Side-chain swaps in a nanobody directed at a bacterial DUF4242 domain-containing protein

Target, a bacterial DUF4242 domain-containing protein or one domain of it: MNTYMIRRRSAWKTPQELEEAANRSKRVGNEEMPDQVRWIRSYVVEEEDGQLGTVCIYQATDPEAIREHAKRAGLQADEIIPVAETVVVREDPA

Starting nanobody (VHH): QVQLVESGGGLVQPGRSLRLSCAASGYSISSHFVAWYRQAPGKQRELVASISGSGRTYYADSVKGRFTISRDNGKNTVYLQMNSLKPEDTAVYYCNVMLEGYWGQGTQVTVSS

Folding the sequences together gives this model.
Amino acid sequence: MNTYMIRRRSAWKTPQELEEAANRSKRVGNEEMPDQVRWIRSYVVEEEDGQLGTVCIYQATDPEAIREHAKRAGLQADEIIPVAETVVVREDPA
Amino acid sequence: QVQLVESGGGLVQPGRSLRLSCAASGYSISSHFVAWYRQAPGKQRELVASISGSGRTYYADSVKGRFTISRDNGKNTVYLQMNSLKPEDTAVYYCNVMLEGYWGQGTQVTVSS
Repeated sequence: MNTYMIRRRSAWKTPQELEEAANRSKRVGNEEMPDQVRWIRSYVVEEEDGQLGTVCIYQATDPEAIREHAKRAGLQADEIIPVAETVVVREDPA
Repeated sequence: QVQLVESGGGLVQPGRSLRLSCAASGYSISSHFVAWYRQAPGKQRELVASISGSGRTYYADSVKGRFTISRDNGKNTVYLQMNSLKPEDTAVYYCNVMLEGYWGQGTQVTVSS
């Protein structure tokens, strides 16, 4: 599987909407498509318009697997970008 | 091991106040949404309030103007100030790191004459 970055801009008005979407995303990835997509990490960002967006890192067999996952989970998938290199300087704060 | 420990629950009369605390250990909550949920007997768990890593707050309509969520990242702790308590606020209150799925054990709040 290759690594991809998915940017989902201004997709949620409230954190509750985002939580519901994340639960669907986990279920689809873990139960329906475990050999095709693997959710690695996300950053939830506060957009300038007051909504929430994400920067997500997935492993997937190809971008079509990511689009199929997004379709089943009811997610945006407009920006799917292959990751050329991962540089880890420090672990995330936590 | 991650632990979330709620405290501050109790029995109070209507119109009084309580302050709940959720102390996290084994995990930094500073860059995460933290939420308070509540569950009354025979009802589904419902979201009460949440706070983002940056301090942005969100509230259920039923508690707006009465409850205030806050955080102290230096203590790795989130609070729920509950003012003007009503009998319908009676529930077990749970702390949750929303998108990570970590839950506390709950603290009972009972509002009764």

The site on the target includes helical residues (Pro15, Gln16, Leu18, Glu19, Ala22 and Lys26), strand residues (Val44, Glu46, Gly50 and Leu52) and loop residues (Lys13, Thr14, Pro93 and Ala94). Both chains are numbered sequentially, so nanobody positions follow no antibody numbering scheme. All structures and outcomes described here are computed, and none has been tested in the laboratory.

In the starting complex, the nanobody's CDR1 places Tyr27 against target Ala94, and Phe33 against Pro15 and Leu52. From CDR2, Ser52 and Ser54 hydrogen-bond to target Glu46, Arg56 bonds to the backbone of Gly50, and Tyr58 rests on Pro15. From CDR3, Met98 and Leu99 lie along the helix. Framework Tyr37 hydrogen-bonds to target Glu19, and framework Leu47 meets Gln16. Each trial alters the current lead, initially the starting nanobody, and is judged against it.

Trial 1. The swap M98F puts an aromatic ring in place of the CDR3 methionine that lies against target Pro15 and Glu19. The modelled interface deteriorates, and Met98 stays. Phe98 reaches Pro15 but no longer Glu19. Contacts gained elsewhere, from nanobody Phe33 to Val44, Arg56 to Glu46 and Leu99 to Ala22, do not compensate. A flexible methionine probably follows the helix surface more easily than a rigid ring can.

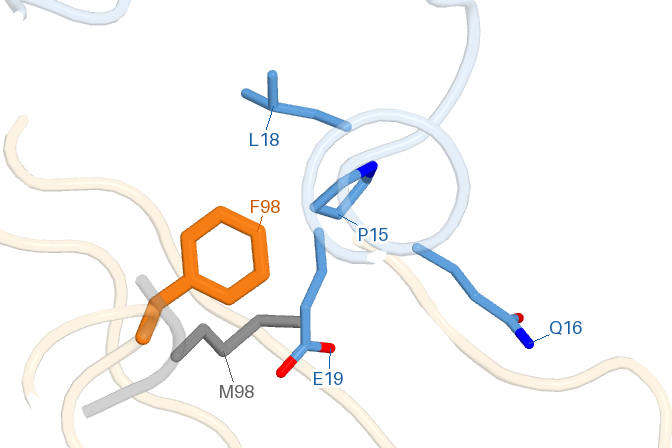
The M98F swap beside target Pro15, Gln16, Leu18 and Glu19, with the old side chain in gray, the new one in orange and target residues in blue. Only one of the repeated predictions is pictured each time, with dashes for its possible hydrogen bonds; the text follows the consensus of the predictions, so the two can differ.

Trial 2. In CDR1, Y27D exchanges the tyrosine touching target Ala94 for a short, acidic aspartate. Predicted binding is essentially unchanged, and the swap is not adopted. Asp27 makes no lasting contact with the target. Since the ring can be removed at no evident cost, its contact with Ala94 appears to be peripheral.

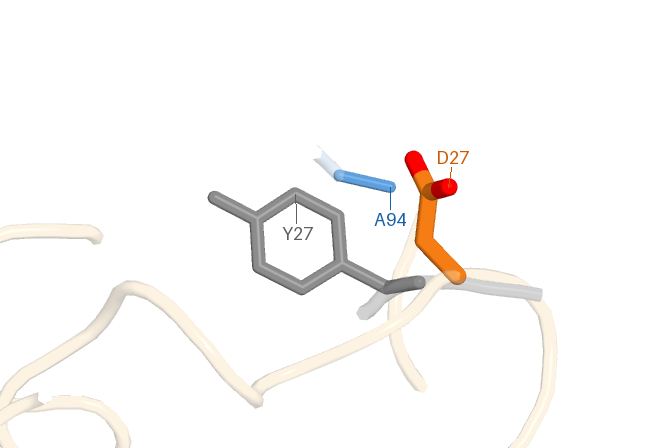
The Y27D swap with target Ala94.

Trial 3. Leu99 of CDR3 sits against target Leu18 and Glu19, and L99P replaces it with proline. This is predicted to impair binding, so the current lead stands. The variant cannot be placed on the target with confidence, which leaves its contacts unknown. Proline has less reach than leucine, lacks a backbone NH and restricts the shape of a loop, and any of these could disturb the fit of CDR3 to the helix.

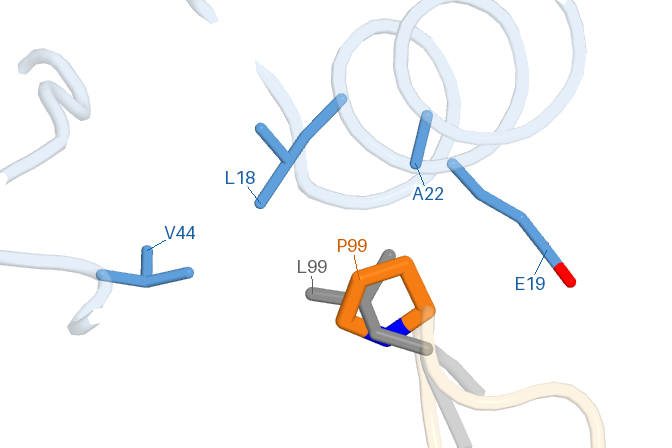
The L99P swap with target Leu18, Glu19, Ala22 and Val44.

Trial 4. L99K substitutes a positively charged lysine for the same leucine, next to target Leu18 and Glu19. The modelled interface deteriorates sharply, and the swap is discarded. Again no reliable binding orientation emerges. Although lysine could in principle pair with Glu19, the result suggests that this position needs to cover the nonpolar Leu18, where shielding a charge from water would be costly.

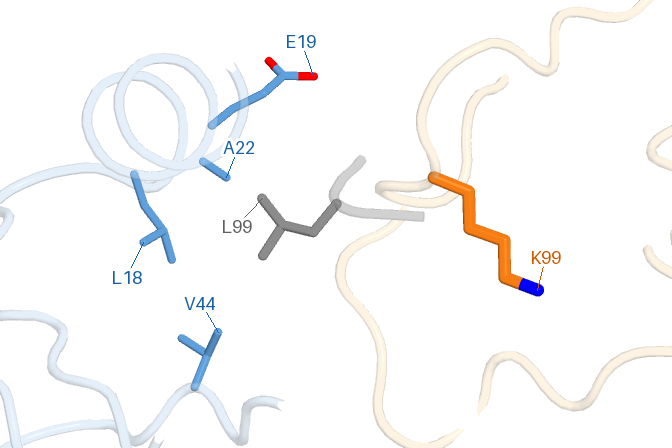
The L99K variant laid onto the earlier design's pose, with target Leu18, Glu19, Ala22 and Val44.

Trial 5. S50T adds a methyl group to a CDR2 serine that only grazes target Pro15. The modelled interface improves, and this variant becomes the current lead. Thr50 now rests against Pro15, and nanobody Phe33 gains contact with target Val44. The methyl group probably fills a small gap beside the nonpolar proline ring while the hydroxyl is retained.

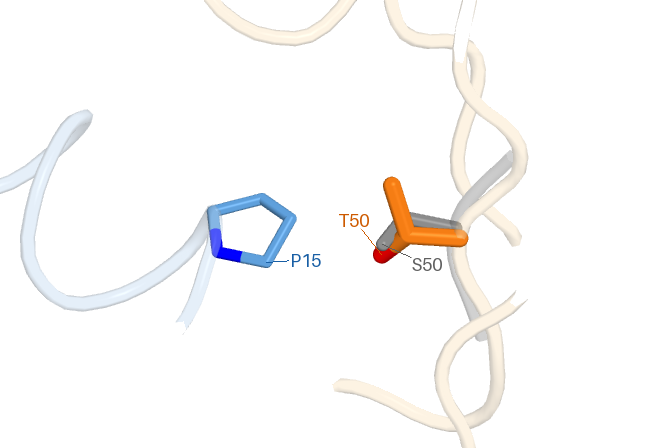
The S50T swap with target Pro15.

Trial 6. Ser28 in CDR1 brushes target Pro93 and Ala94, and S28I makes it a larger, hydrophobic isoleucine. The swap has no appreciable effect on predicted binding and is not carried forward. Ile28 does settle against both target residues, but the closer contact brings no benefit. As with position 27, this suggests that nonpolar contact with the target's C-terminal end contributes little.

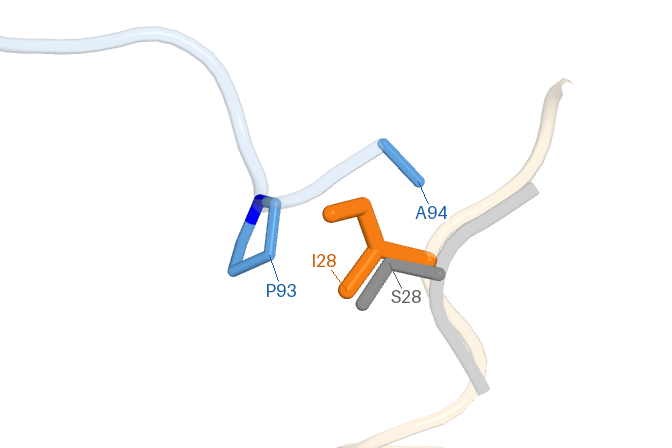
The S28I swap with target Pro93 and Ala94.

Trial 7. The swaps T50S, M98F and E100P are made together. In the current lead, Thr50 touches target Pro15, Met98 touches Pro15 and Glu19, and Glu100 of CDR3 has no persistent partner on the target. The combination is predicted to impair binding and is set aside. Ser50 only skims Pro15, Phe98 meets Pro15 and Glu19, and Pro100 stays clear of the target. Nanobody Phe33 loses Val44, while Leu99 leaves Leu18 and Glu19 for Ala22. Trials 1 and 5 make both Phe98 and the return to Ser50 plausible contributors, but the effect of Pro100 cannot be separated from theirs.

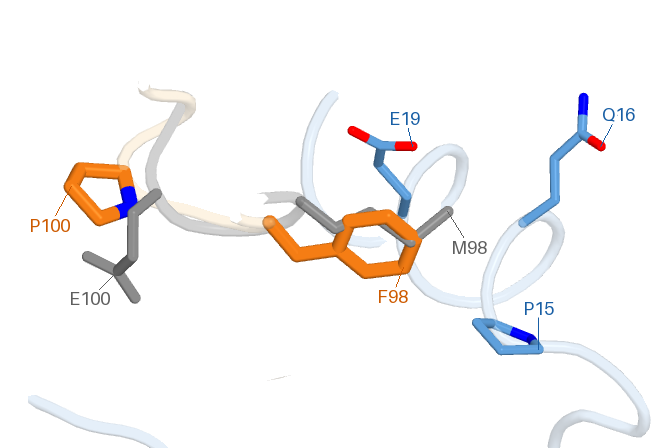
The M98F and E100P swaps with target Pro15, Gln16 and Glu19.

Trial 8. With M98Y, the methionine against target Pro15 and Glu19 becomes a tyrosine. A large deterioration of the modelled interface follows, and Met98 is kept. Tyr98 touches the same residues and hydrogen-bonds to Glu19, but the nanobody moves on the target and framework Tyr37 loses its own bond to that glutamate. The new hydrogen bond thus comes at the expense of an existing one. A ring seems to fit poorly here, and the added hydroxyl may make matters worse by competing for Glu19.

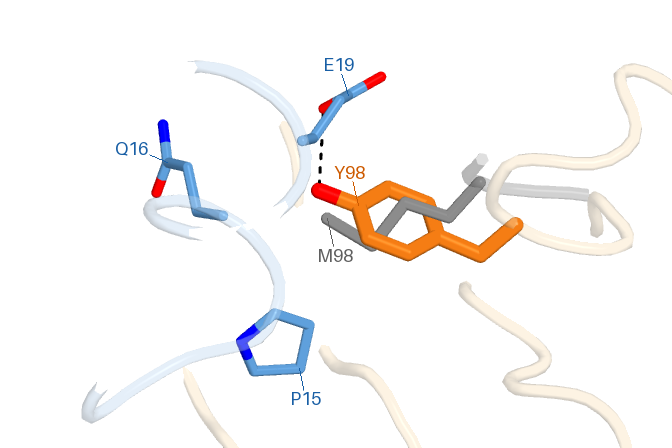
The M98Y swap with target Pro15, Gln16 and Glu19.

Trial 9. L99Y introduces tyrosine at the next position, where leucine contacts target Leu18 and Glu19. The modelled interface is about as good as before, and the current lead retains Leu99. Tyr99 preserves these contacts and adds a hydrogen bond to the backbone of target Pro15, with no net gain. Position 99 apparently has room for a ring. Taken with the proline and lysine results, this points to a need for a sizeable, uncharged side chain over Leu18.

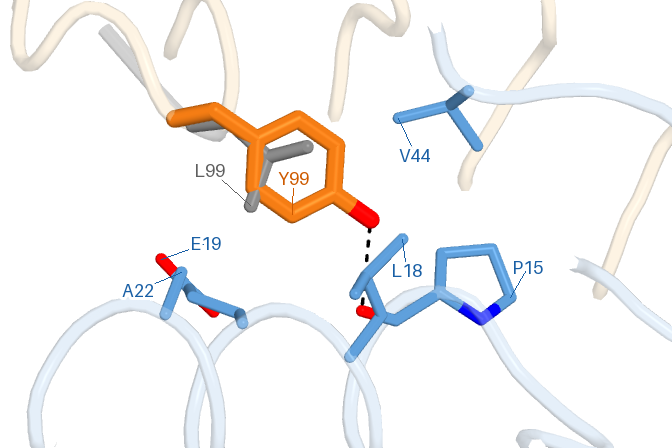
The L99Y swap with target Pro15, Leu18, Glu19, Ala22 and Val44.

Trial 10. CDR2 receives T50M, S52N and R56N at once. Beforehand, Thr50 rests on target Pro15 and Ser52 hydrogen-bonds to Glu46, while Arg56 lies against Glu46 and Gly50 and bonds to the Gly50 backbone. Together the swaps are predicted to impair binding severely, and none is kept. The position of the variant on the target is too uncertain for contacts to be assigned. Methionine may overfill the space beside Pro15, and asparagine at 56 lacks the reach and charge of arginine, but no individual swap can be held responsible.

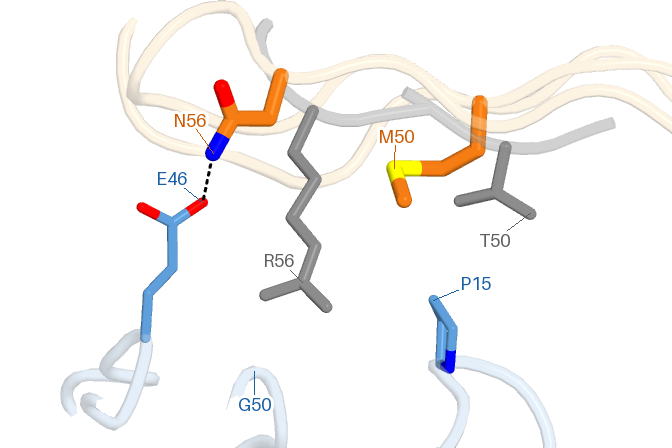
The R56N and T50M swaps with target Pro15, Glu46 and Gly50.

Trial 11. Y58W enlarges the CDR2 aromatic residue that rests on target Pro15. The swap is predicted to improve binding and joins Thr50 in the current lead. Trp58 contacts Thr14 as well as Pro15, and nanobody Ser28 comes closer to target Ala94. Proline rings stack favorably on aromatic faces, and the broader indole probably covers this one more fully.

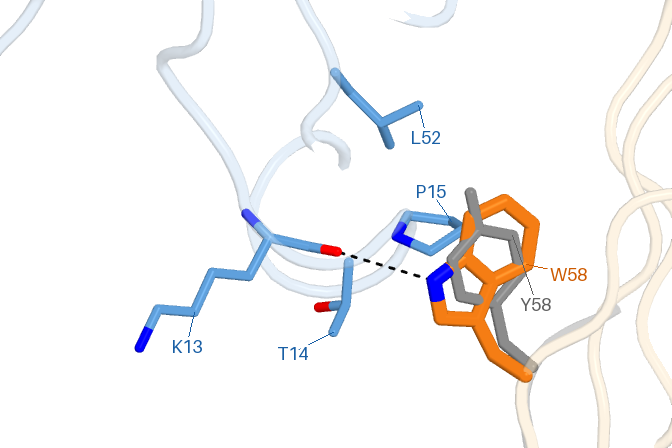
The Y58W swap with target Lys13, Thr14, Pro15 and Leu52.

Trial 12. M98F is now applied in the presence of Thr50 and Trp58, where Met98 touches target Pro15, Gln16 and Glu19. The modelled interface deteriorates, and the methionine remains. Phe98 contacts Pro15, Leu18 and Glu19, giving up Gln16, and nanobody Ser28 loses its contact with Ala94. The ring finds different neighbors than in trial 1 with a similar outcome, which supports the view that its bulk and rigidity suit this position poorly.

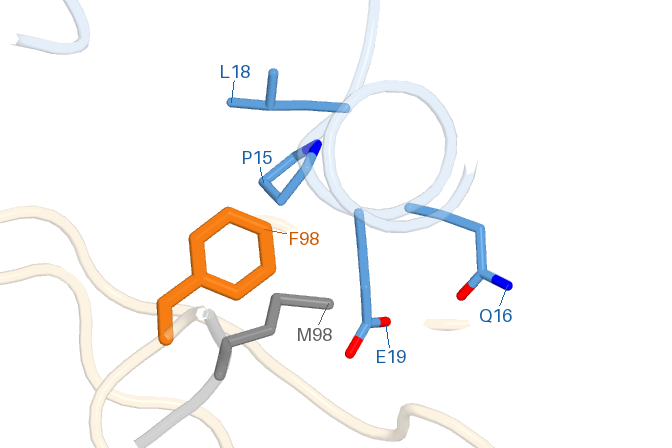
The M98F swap with target Pro15, Gln16, Leu18 and Glu19.

Trial 13. This trial combines S28G, S52G and L99I, one in each CDR. Ser28 lies against target Ala94, Ser52 hydrogen-bonds to Glu46, and Leu99 covers Leu18 and Glu19. The modelled interface improves, and all three swaps pass into the current lead. Gly28 has only marginal contact with Ala94, and Gly52 has no consistent target contact. Ile99 keeps Leu18 and Glu19, and its backbone forms a hydrogen bond to target Lys26. Nanobody Ser30 also gains a bond to the Ala94 backbone. The glycines may let their loops relax, or isoleucine may seat CDR3 better, but the gain belongs to the set as a whole. The bond from position 52 to Glu46 is evidently dispensable in this setting.

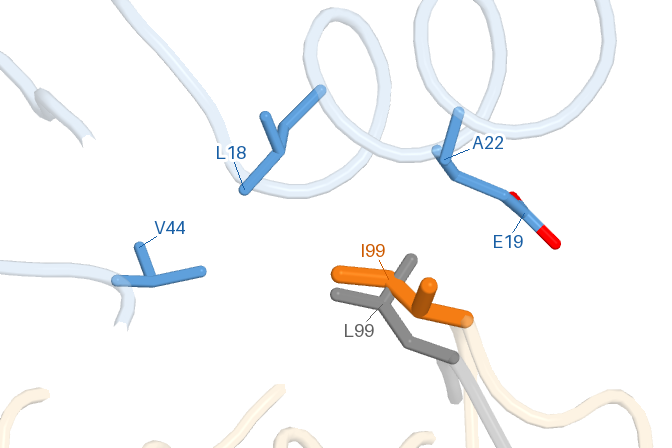
The L99I swap with target Leu18, Glu19, Ala22 and Val44.

Trial 14. S30A removes the hydroxyl from the CDR1 serine that hydrogen-bonds to the backbone of target Ala94. Predicted binding holds about level, and Ser30 is left in place. Ala30 loses the bond and makes only glancing contact with Ala94. A hydrogen bond at the edge of an interface competes with water, which may explain why this one matters so little.

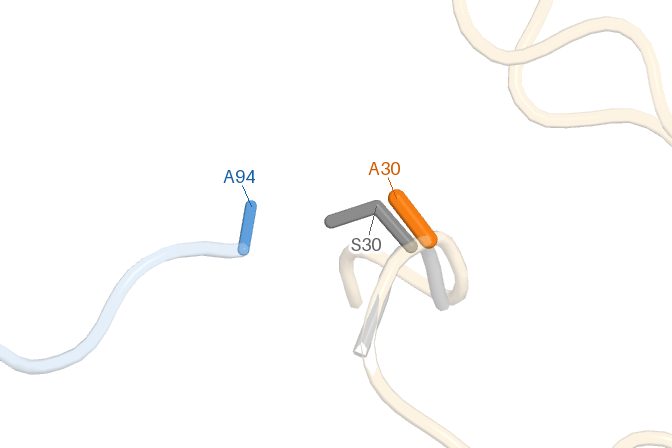
The S30A swap with target Ala94.

Trial 15. S30Y, F33M and R56A are introduced together. Ser30 bonds to the backbone of target Ala94, Phe33 spans Pro15, Val44 and Leu52, and Arg56 bonds to the backbone of Gly50. The modelled interface deteriorates markedly, so the current lead is unaltered. Tyr30 just reaches Pro93, Met33 keeps only Pro15, and Ala56 scarcely meets Glu46. Nanobody Met98 also loses Gln16, while Ile99 gains Ala22. Trial 14 argues against the lost Ser30 bond as the cause, but the bulk of Tyr30, the reduced nonpolar cover at 33 and the missing arginine could each contribute.

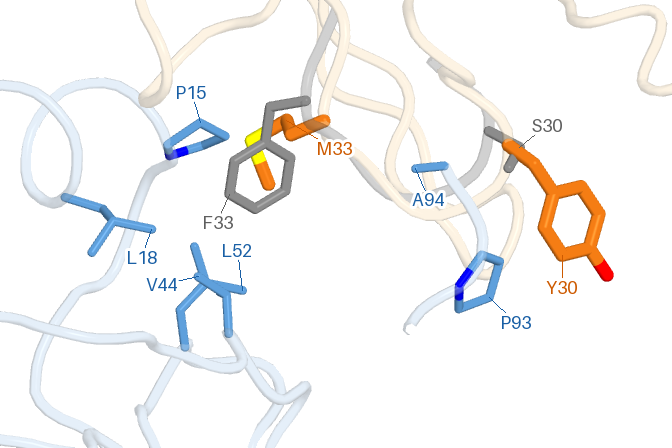
The F33M and S30Y swaps with target Pro15, Leu18, Val44, Leu52, Pro93 and Ala94.

Trial 16. F33L alone replaces the CDR1 phenylalanine that contacts target Pro15, Val44 and Leu52 with a leucine. The swap is predicted to impair binding and is not retained. Like methionine in trial 15, Leu33 touches only Pro15. Nanobody Trp58 picks up contact with target Leu52, and Met98 loses Gln16. Hydrophobicity alone appears insufficient at position 33, where the broad phenyl ring probably serves to bridge the helix and the neighboring strands.

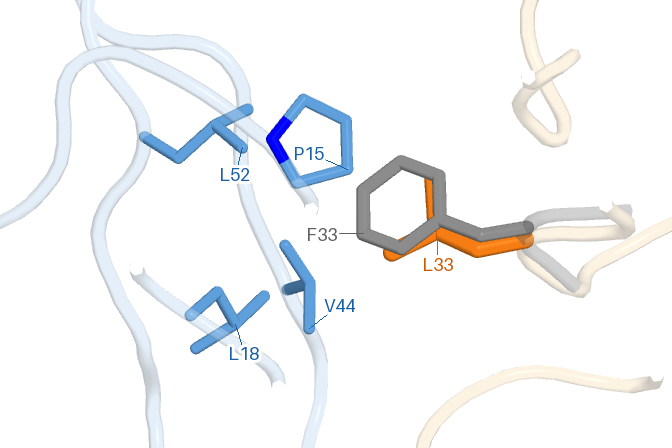
The F33L swap with target Pro15, Leu18, Val44 and Leu52.

Trial 17. W58H exchanges the CDR2 tryptophan lying on target Pro15 for the smaller, more polar histidine. Binding is predicted to be greatly impaired, and Trp58 stays. His58 forms no stable contact with the target, and nanobody Thr50 also loses Pro15. The order at this position, tryptophan ahead of tyrosine and histidine well behind, is consistent with a need for a large, mostly nonpolar ring face against the proline.

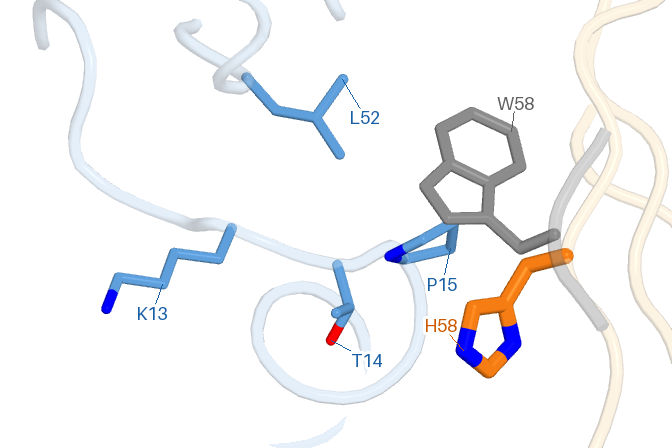
The W58H swap with target Lys13, Thr14, Pro15 and Leu52.

The best design overall is that of trial 13, which differs from the start by S28G, S50T, S52G, Y58W and L99I. It is predicted to bind much better than the starting nanobody, although confidence in its modelled interface is only moderate.

Final nanobody: QVQLVESGGGLVQPGRSLRLSCAASGYGISSHFVAWYRQAPGKQRELVATIGGSGRTWYADSVKGRFTISRDNGKNTVYLQMNSLKPEDTAVYYCNVMIEGYWGQGTQVTVSS

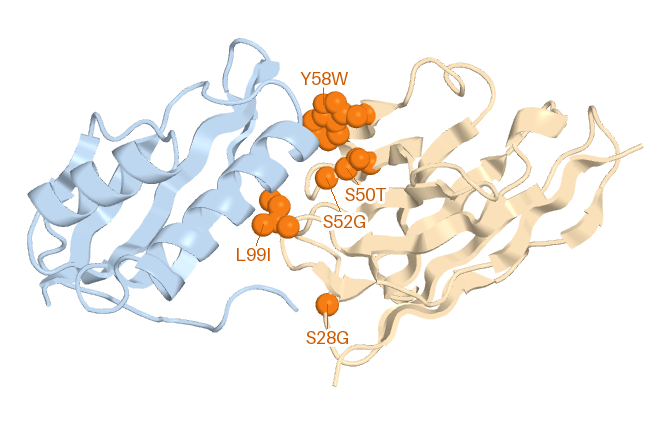
The whole final complex, with the target in pale blue, the nanobody in pale orange and the side chains that differ from the start as orange spheres.

The predictions favor a binder that surrounds target Pro15 with well-fitted, largely nonpolar side chains. In this nanobody that means a broad tryptophan at 58, a compact threonine at 50, a phenylalanine at 33 that also reaches target Val44 and Leu52, and a flexible methionine at 98 along Pro15, Gln16 and Glu19. Position 99 needs an uncharged side chain large enough to cover target Leu18, with isoleucine present in the best design and leucine and tyrosine performing alike.

Around this core, the best model keeps hydrogen bonds from nanobody Tyr37 to target Glu19, Ser54 to Glu46, Arg56 to the Gly50 backbone and the Ile99 backbone to Lys26, along with the contact from Leu47 to Gln16. Their individual importance is not established. Nanobody positions 27, 28 and 30, facing target Pro93 and Ala94, tolerate the single swaps tried and show little to gain. The changes that the predictions disfavor are phenylalanine or tyrosine at 98, lysine or proline at 99, loss of the ring at 33, and a small polar ring at 58.